# Side-chain swaps in an antibody Fv against a DUF1836 domain-containing protein

Target, a DUF1836 domain-containing protein: MDRMERIRHFSCPLWEAIPDQGLFNQEVVTHIQSVLEPIRIEEPIITSTMIQNYSKWHLIPRLTGRKYRRDQLAVLLILSIYKQVLRMDQVKQGMNLQLNKMAIQSAYNIFARSLNSAIQDCFKQVGNPAGLSIEGMAFSKDTEGVELVSRAYAFKLLATLIINSGGYQELGENHD

Starting Fv, each chain numbered sequentially: VH: QVQLQESGPGLVKPSQTLSLTCSFSGFSLKNYFMYLGWIRQPSGKGLEWLAYIDYEDHKFYNPSLKSRLTISKDTSKNQVSLKITSVTAADTAVYFCARSFSGYFDYWGQGTLVTVSS VL: DIQMTQSTSSLSASVGDRVTITCRASQRLMNFLAWYQQKPGKAVKLLIYYASYLQSGVPSRFSGSGSGTDYTLTISSLQQEDFATYFCQQDLSDPPTFGQGTKLEIK

All structures and effects on binding described here come from computation, not experiment.

## Heavy F33Q + heavy S102E + light N31E

Following heavy F33Q + heavy S102E + light N31E, predicted binding is sharply reduced. Originally, heavy Phe33 lies against target Met95 and Leu99, heavy Ser102 hydrogen-bonds to target Lys92 and Asn96, and light Asn31 bonds to target Asp89. Glutamate might repel Asp89, but the mutant cannot be placed reliably, and no swap can be singled out.

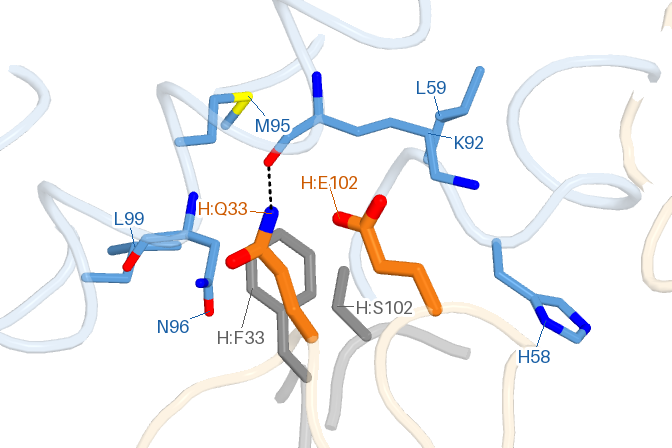
Heavy F33Q + S102E near target Lys92, Met95, Asn96 and Leu99, with old side chains gray, new ones orange and target residues blue. These views use one predicted model apiece and draw its polar contacts as dashes; the text counts only contacts that most of the models share.

## Heavy F33L

By the model's reckoning, heavy F33L is a much weaker binder than the starting design, which remains the current lead. No dependable structure emerges. In this background, the CDR-H1 ring may supply contact with target Met95 and Leu99 that leucine cannot replace.

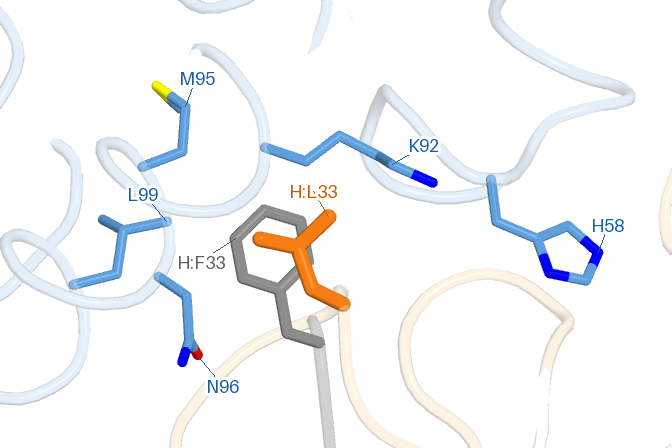
Heavy F33L beside target Met95, Asn96 and Leu99.

## Light Y50L

The computed binding call for light Y50L is a gain. In CDR-L2, leucine keeps tyrosine's contacts with target Lys92 and Gln93 but gives up its hydrogen bond to Asn96. That bond appears dispensable, and a smaller side chain may fit this helical surface better. The mutant becomes the current lead.

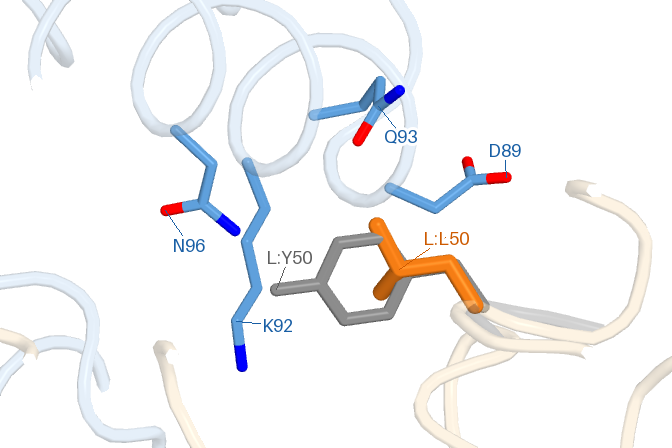
Light Y50L beside target Asp89, Lys92, Gln93 and Asn96.

## Heavy F101R

The heavy F101R mutant's modelled grip is about as tight as before. In CDR-H3, arginine trades phenylalanine's packing against target Asn96 and Asn100 for a hydrogen bond to Asn100, while heavy Tyr32 shifts toward target Asp71. This polar patch seems to accept either side chain, and the swap is not kept.

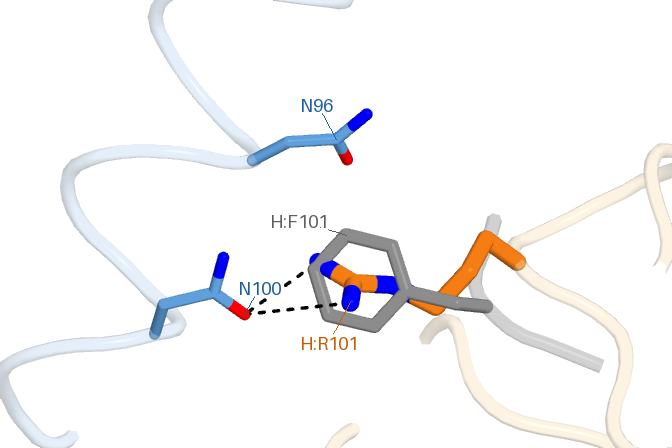
Heavy F101R with target Asn96 and Asn100.

## Heavy Y55P + heavy S102T + light Y53F

Heavy Y55P + heavy S102T + light Y53F is predicted to be a wash. Proline removes only a glancing contact with target Asp71. Heavy Thr102 preserves serine's bonds to target Lys92 and Asn96, and light Phe53 meets target Gln93 as tyrosine does, suggesting that this tyrosine's hydroxyl adds little. The current lead stands.

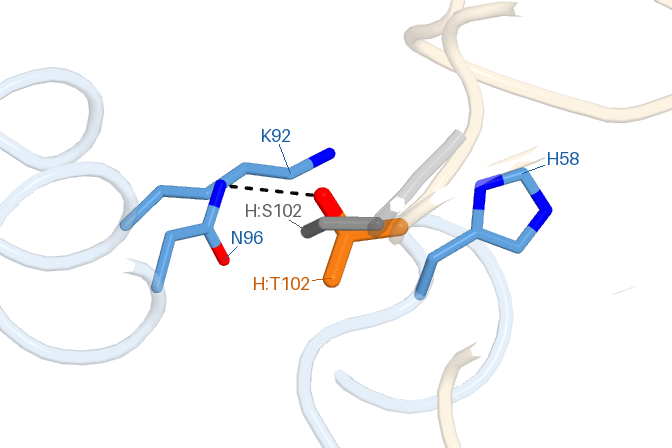
Heavy S102T with target His58, Lys92 and Asn96.

## Heavy Y32W + F60Y + F101I

Under heavy Y32W + F60Y + F101I, predicted affinity moves upward. In CDR-H1, heavy Trp32 retains target Ile60, Pro61 and Leu99 and exchanges Val75 for Leu59. Heavy Tyr60 reaches target His58 as well as Arg62, whereas heavy Ile101 only grazes the target. Hydrogen bonds from heavy Ser102 to target Asn96 and from light Asn31 to target Asp89 disappear.

The broad indole plausibly suits its hydrophobic neighbors, although the swaps' effects cannot be separated. All three enter the current lead.

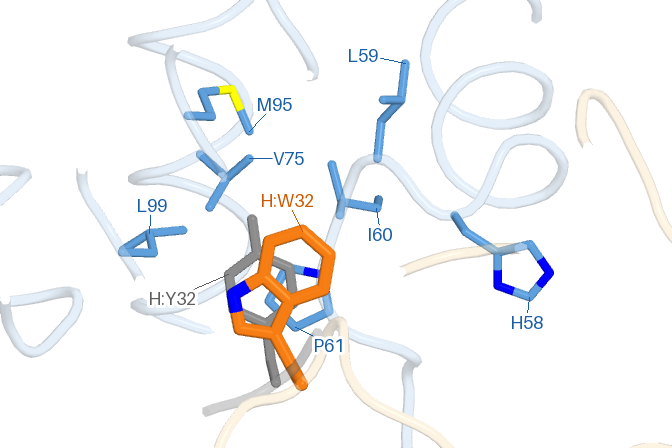
Heavy Y32W among target Leu59, Ile60, Pro61, Val75 and Leu99.

## Heavy W32Y + light M30I + light L50Y

Following heavy W32Y + light M30I + light L50Y, computed binding is reduced. Light Ile30 touches target Trp57 and Met88 as methionine does. Heavy Tyr32 gains a hydrogen bond to the target Leu59 backbone and light Tyr50 bonds to target Asn96, but light Asp91 loses its salt bridge to target Lys92. The added bonds apparently do not compensate, and the mutant is dropped.

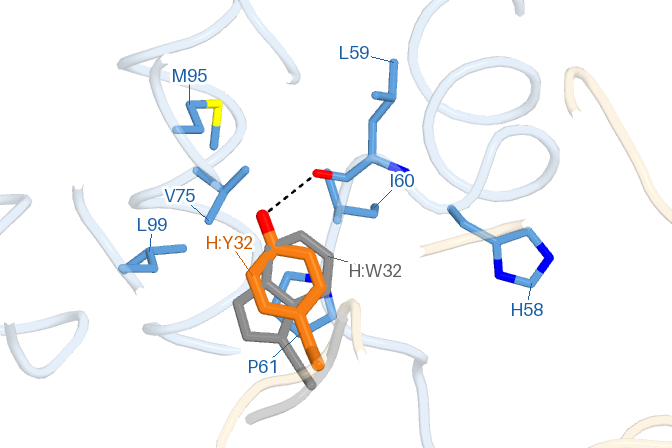
Heavy W32Y with target Leu59, Ile60, Pro61 and Val75.

## Heavy F33L + light M30I + light S93T

The model rates heavy F33L + light M30I + light S93T a stronger binder than the current lead, which it replaces. Light Ile30 keeps target Trp57 and Met88, and light Thr93 keeps target Lys56. Heavy Leu33 only brushes target Leu99, but neighboring heavy Trp32 gains target Val75, Ile104 and a hydrogen bond to the Leu59 backbone.

A smaller residue at heavy 33 may let tryptophan settle deeper. That could explain why F33L fares so differently here and beside heavy Tyr32, though other swaps also distinguish the two mutants.

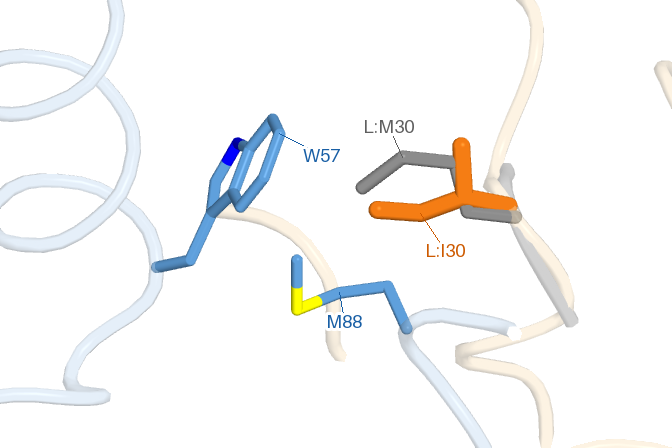
Light M30I with target Trp57 and Met88.

## Light Y49H

The predicted binding call for light Y49H is essentially no change. At this framework position, histidine reproduces tyrosine's packing and hydrogen bond with target Gln93, so either polar ring seems adequate. The current lead retains tyrosine.

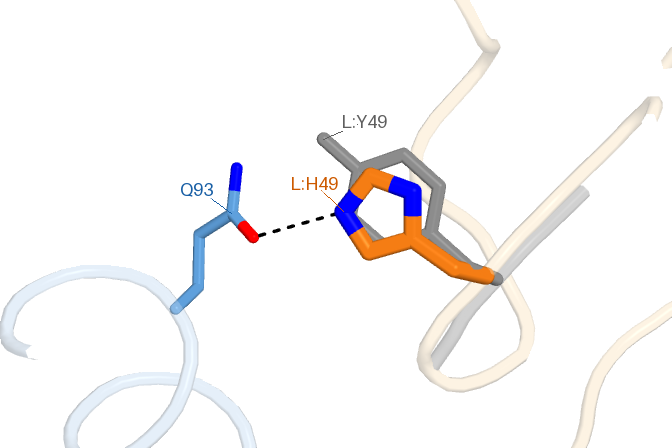
Light Y49H beside target Gln93.

## Heavy N31S + heavy W32Y + light L50Y

With heavy N31S + heavy W32Y + light L50Y, the modelled grip is far looser. Heavy Ser31, like asparagine, only skims target Leu99. Heavy Tyr32 lacks tryptophan's reach to target Ile104. Light Tyr50 keeps leucine's partners, yet light Asp91 loses its salt bridge to target Lys92 and heavy Tyr104 its bond to target Asn96. The bulkier ring may disturb these neighbors. No swap is retained.

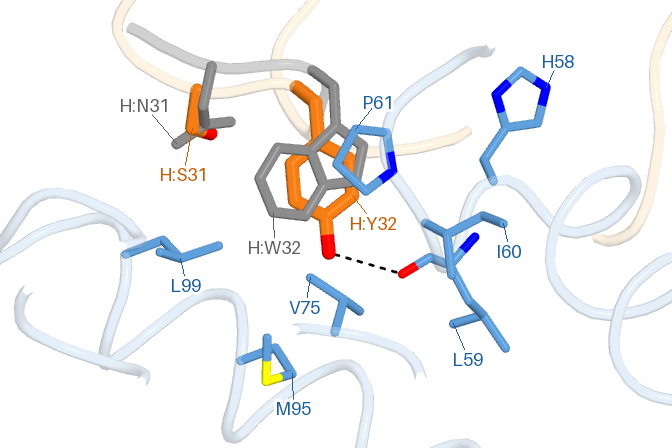
Heavy W32Y + N31S near target Leu59, Pro61 and Leu99.

## Heavy W32Y + heavy Y60F + light L50Y

Heavy W32Y + heavy Y60F + light L50Y is computed to be a probable impairment. Heavy Tyr32 again misses target Ile104, while light Tyr50 keeps leucine's contacts. Without its hydroxyl, heavy Phe60 loses the bond to target Arg62 and contact with target His58, which heavy Tyr35 also releases. A poorer hold on this target loop may contribute, and the current lead stays.

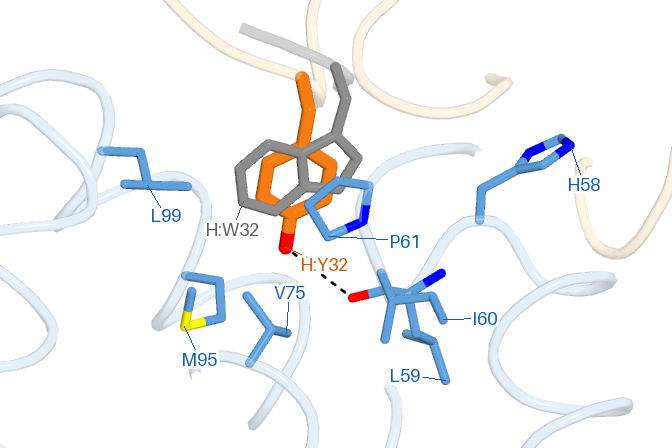
Heavy W32Y beside target His58, Leu59, Ile60 and Pro61.

## Heavy I101P + heavy S102N + light I30F

Under heavy I101P + heavy S102N + light I30F, expected affinity moves downward. Heavy Pro101 makes no lasting contact, and light Phe30 keeps target Trp57 but loses Met88. Heavy Asn102 adds a bond to target Asn96 as heavy Tyr104 loses its own, so the new bond may merely displace an old one. Heavy Trp32 also loses its bond to target Leu59. The mutant is set aside.

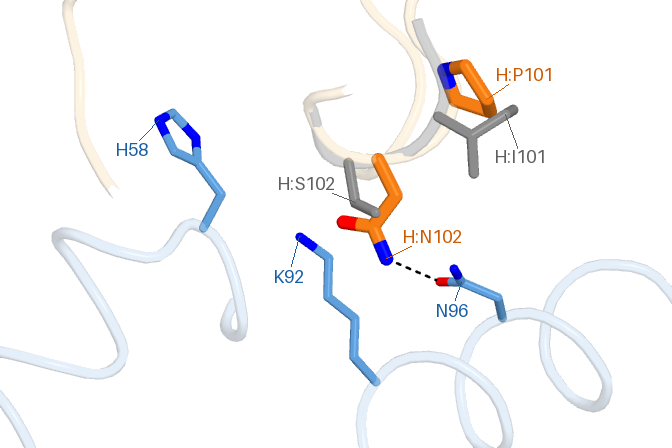
Heavy S102N + I101P with target His58, Lys92 and Asn96.

## Heavy Y60D + light I30R + light D94S

Following heavy Y60D + light I30R + light D94S, predicted binding is greatly reduced. Heavy Asp60 scarcely reaches target Arg62 despite their opposite charges, and light Ser94 lacks aspartate's hydrogen bond to target His58. Light Arg30 keeps target Trp57 but loses Met88, bringing charge to a nonpolar patch. Any of these could contribute, and none is carried forward.

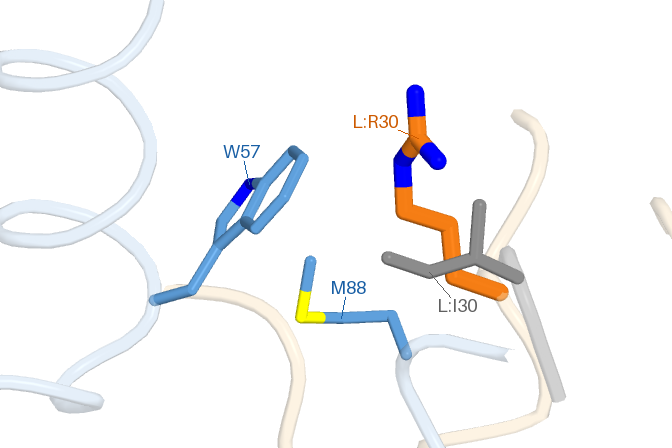
Light I30R beside target Trp57 and Met88.

## Heavy Y35V + heavy Y104T + light F32M

By the model's reckoning, heavy Y35V + heavy Y104T + light F32M binds far more weakly than the current lead. Heavy Val35 and Thr104 forfeit the tyrosines' bonds to target His58 and Asn96, respectively. Light Met32 holds target Lys92 but releases Met88 and Asp89. The aromatic rings probably provide reach and surface that their replacements lack, and they stay.

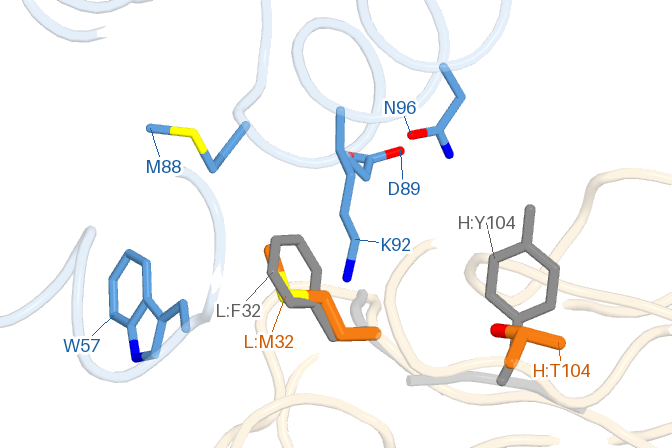
Light F32M + heavy Y104T near target Met88, Asp89, Lys92 and Asn96.

## Heavy N31L

The computed binding call for heavy N31L is a loss. Asparagine only grazes target Leu99, and leucine only grazes target Asn100. Adjacent heavy Trp32, however, leaves target Leu59 and Ile60 for Asn96. Heavy Asn31 may therefore matter by positioning the tryptophan, and it is kept.

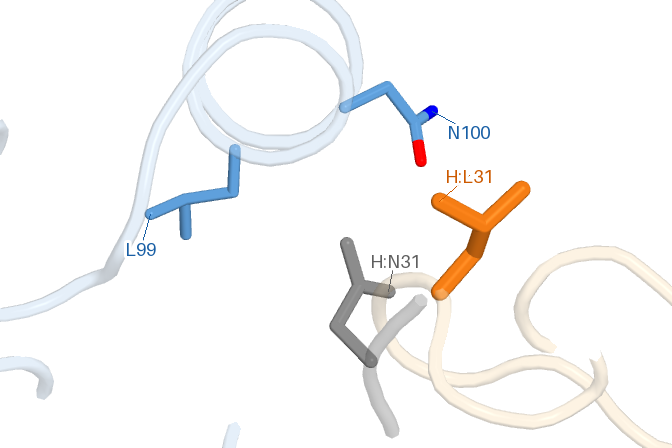
Heavy N31L with target Leu99 and Asn100.

## Heavy W32Y + light L50Y + light T93V

The predicted grip of heavy W32Y + light L50Y + light T93V is looser than before. Light Val93, lacking threonine's hydroxyl, makes only marginal contact with target Lys56. Heavy Tyr32 loses target Ile104, and the links from light Asp91 to target Lys92 and heavy Tyr104 to target Asn96 vanish. The paired tyrosines are again plausible causes, and the current lead is unchanged.

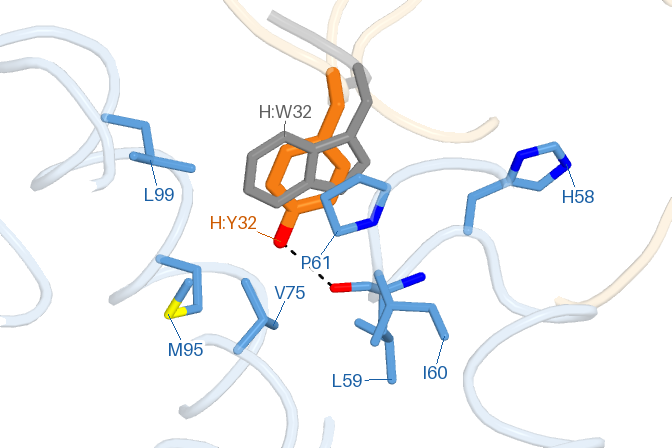
Heavy W32Y among target Leu59, Val75, Met95 and Leu99.

## Heavy H58Y + light N31Y + light L50E

Heavy H58Y + light N31Y + light L50E is predicted to be a severe impairment. Heavy Tyr58 maintains contact with target Arg62, but light Tyr31 loses target Asp89. Light Glu50 forms a salt bridge with target Lys92 while lying close to the like-charged Asp89. The binder shifts, and heavy Tyr60 and Ser102 lose their bonds to target Arg62 and Lys92. Repulsion may be partly responsible, and the mutant is discarded.

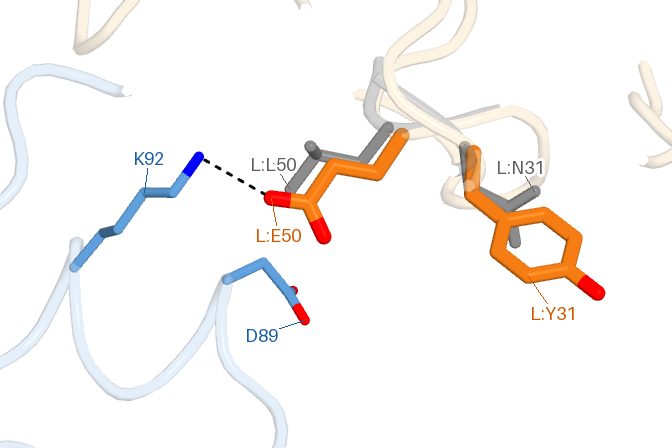
Light L50E + N31Y near target Asp89 and Lys92, with the old binder overlaid on the new pose.

## The final design and what the target favors

The best design carries heavy Y32W + F33L + F60Y + F101I and light M30I + Y50L + S93T. It is predicted to bind far better than the starting Fv, with a confidently modelled interface.

Final sequence: VH: QVQLQESGPGLVKPSQTLSLTCSFSGFSLKNWLMYLGWIRQPSGKGLEWLAYIDYEDHKYYNPSLKSRLTISKDTSKNQVSLKITSVTAADTAVYFCARSISGYFDYWGQGTLVTVSS VL: DIQMTQSTSSLSASVGDRVTITCRASQRLINFLAWYQQKPGKAVKLLIYLASYLQSGVPSRFSGSGSGTDYTLTISSLQQEDFATYFCQQDLTDPPTFGQGTKLEIK

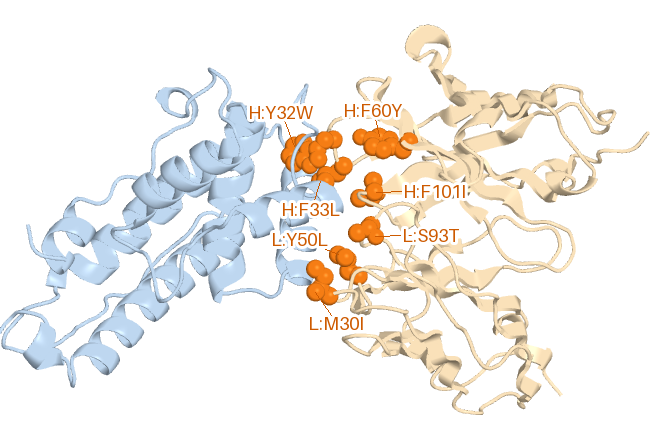
The final complex, with the target pale blue, the binder pale orange and side chains that differ from the start as orange spheres.

The predictions favor tryptophan at heavy 32, against the hydrophobic surface of target Leu59, Ile60, Pro61, Val75, Leu99 and Ile104, flanked by heavy Asn31 and Leu33. At the target's His58 and Arg62 loop, they favor side chains that both pack and hydrogen-bond: heavy Tyr35, heavy Tyr60 and light Asp94.

Target Trp57 and Met88 appear to suit a nonaromatic hydrophobic residue at light 30, with an aromatic nearby at light 32. Along the target helix from Asp89 to Asn96, the preferred arrangement is leucine at light 50, with light Asp91 and the heavy Ser102 backbone engaging Lys92, and heavy Tyr104 bonding to Asn96. Light 49 and 53 and heavy 101 show some latitude.

The predictions argue against leucine at heavy 31, or at heavy 33 in the otherwise unchanged starting design. On the less direct evidence of combined swaps, they also disfavor restoring tyrosine at both heavy 32 and light 50, placing charge at light 30 or 50, and stripping the aromatic rings from heavy 35, heavy 60, heavy 104 and light 32.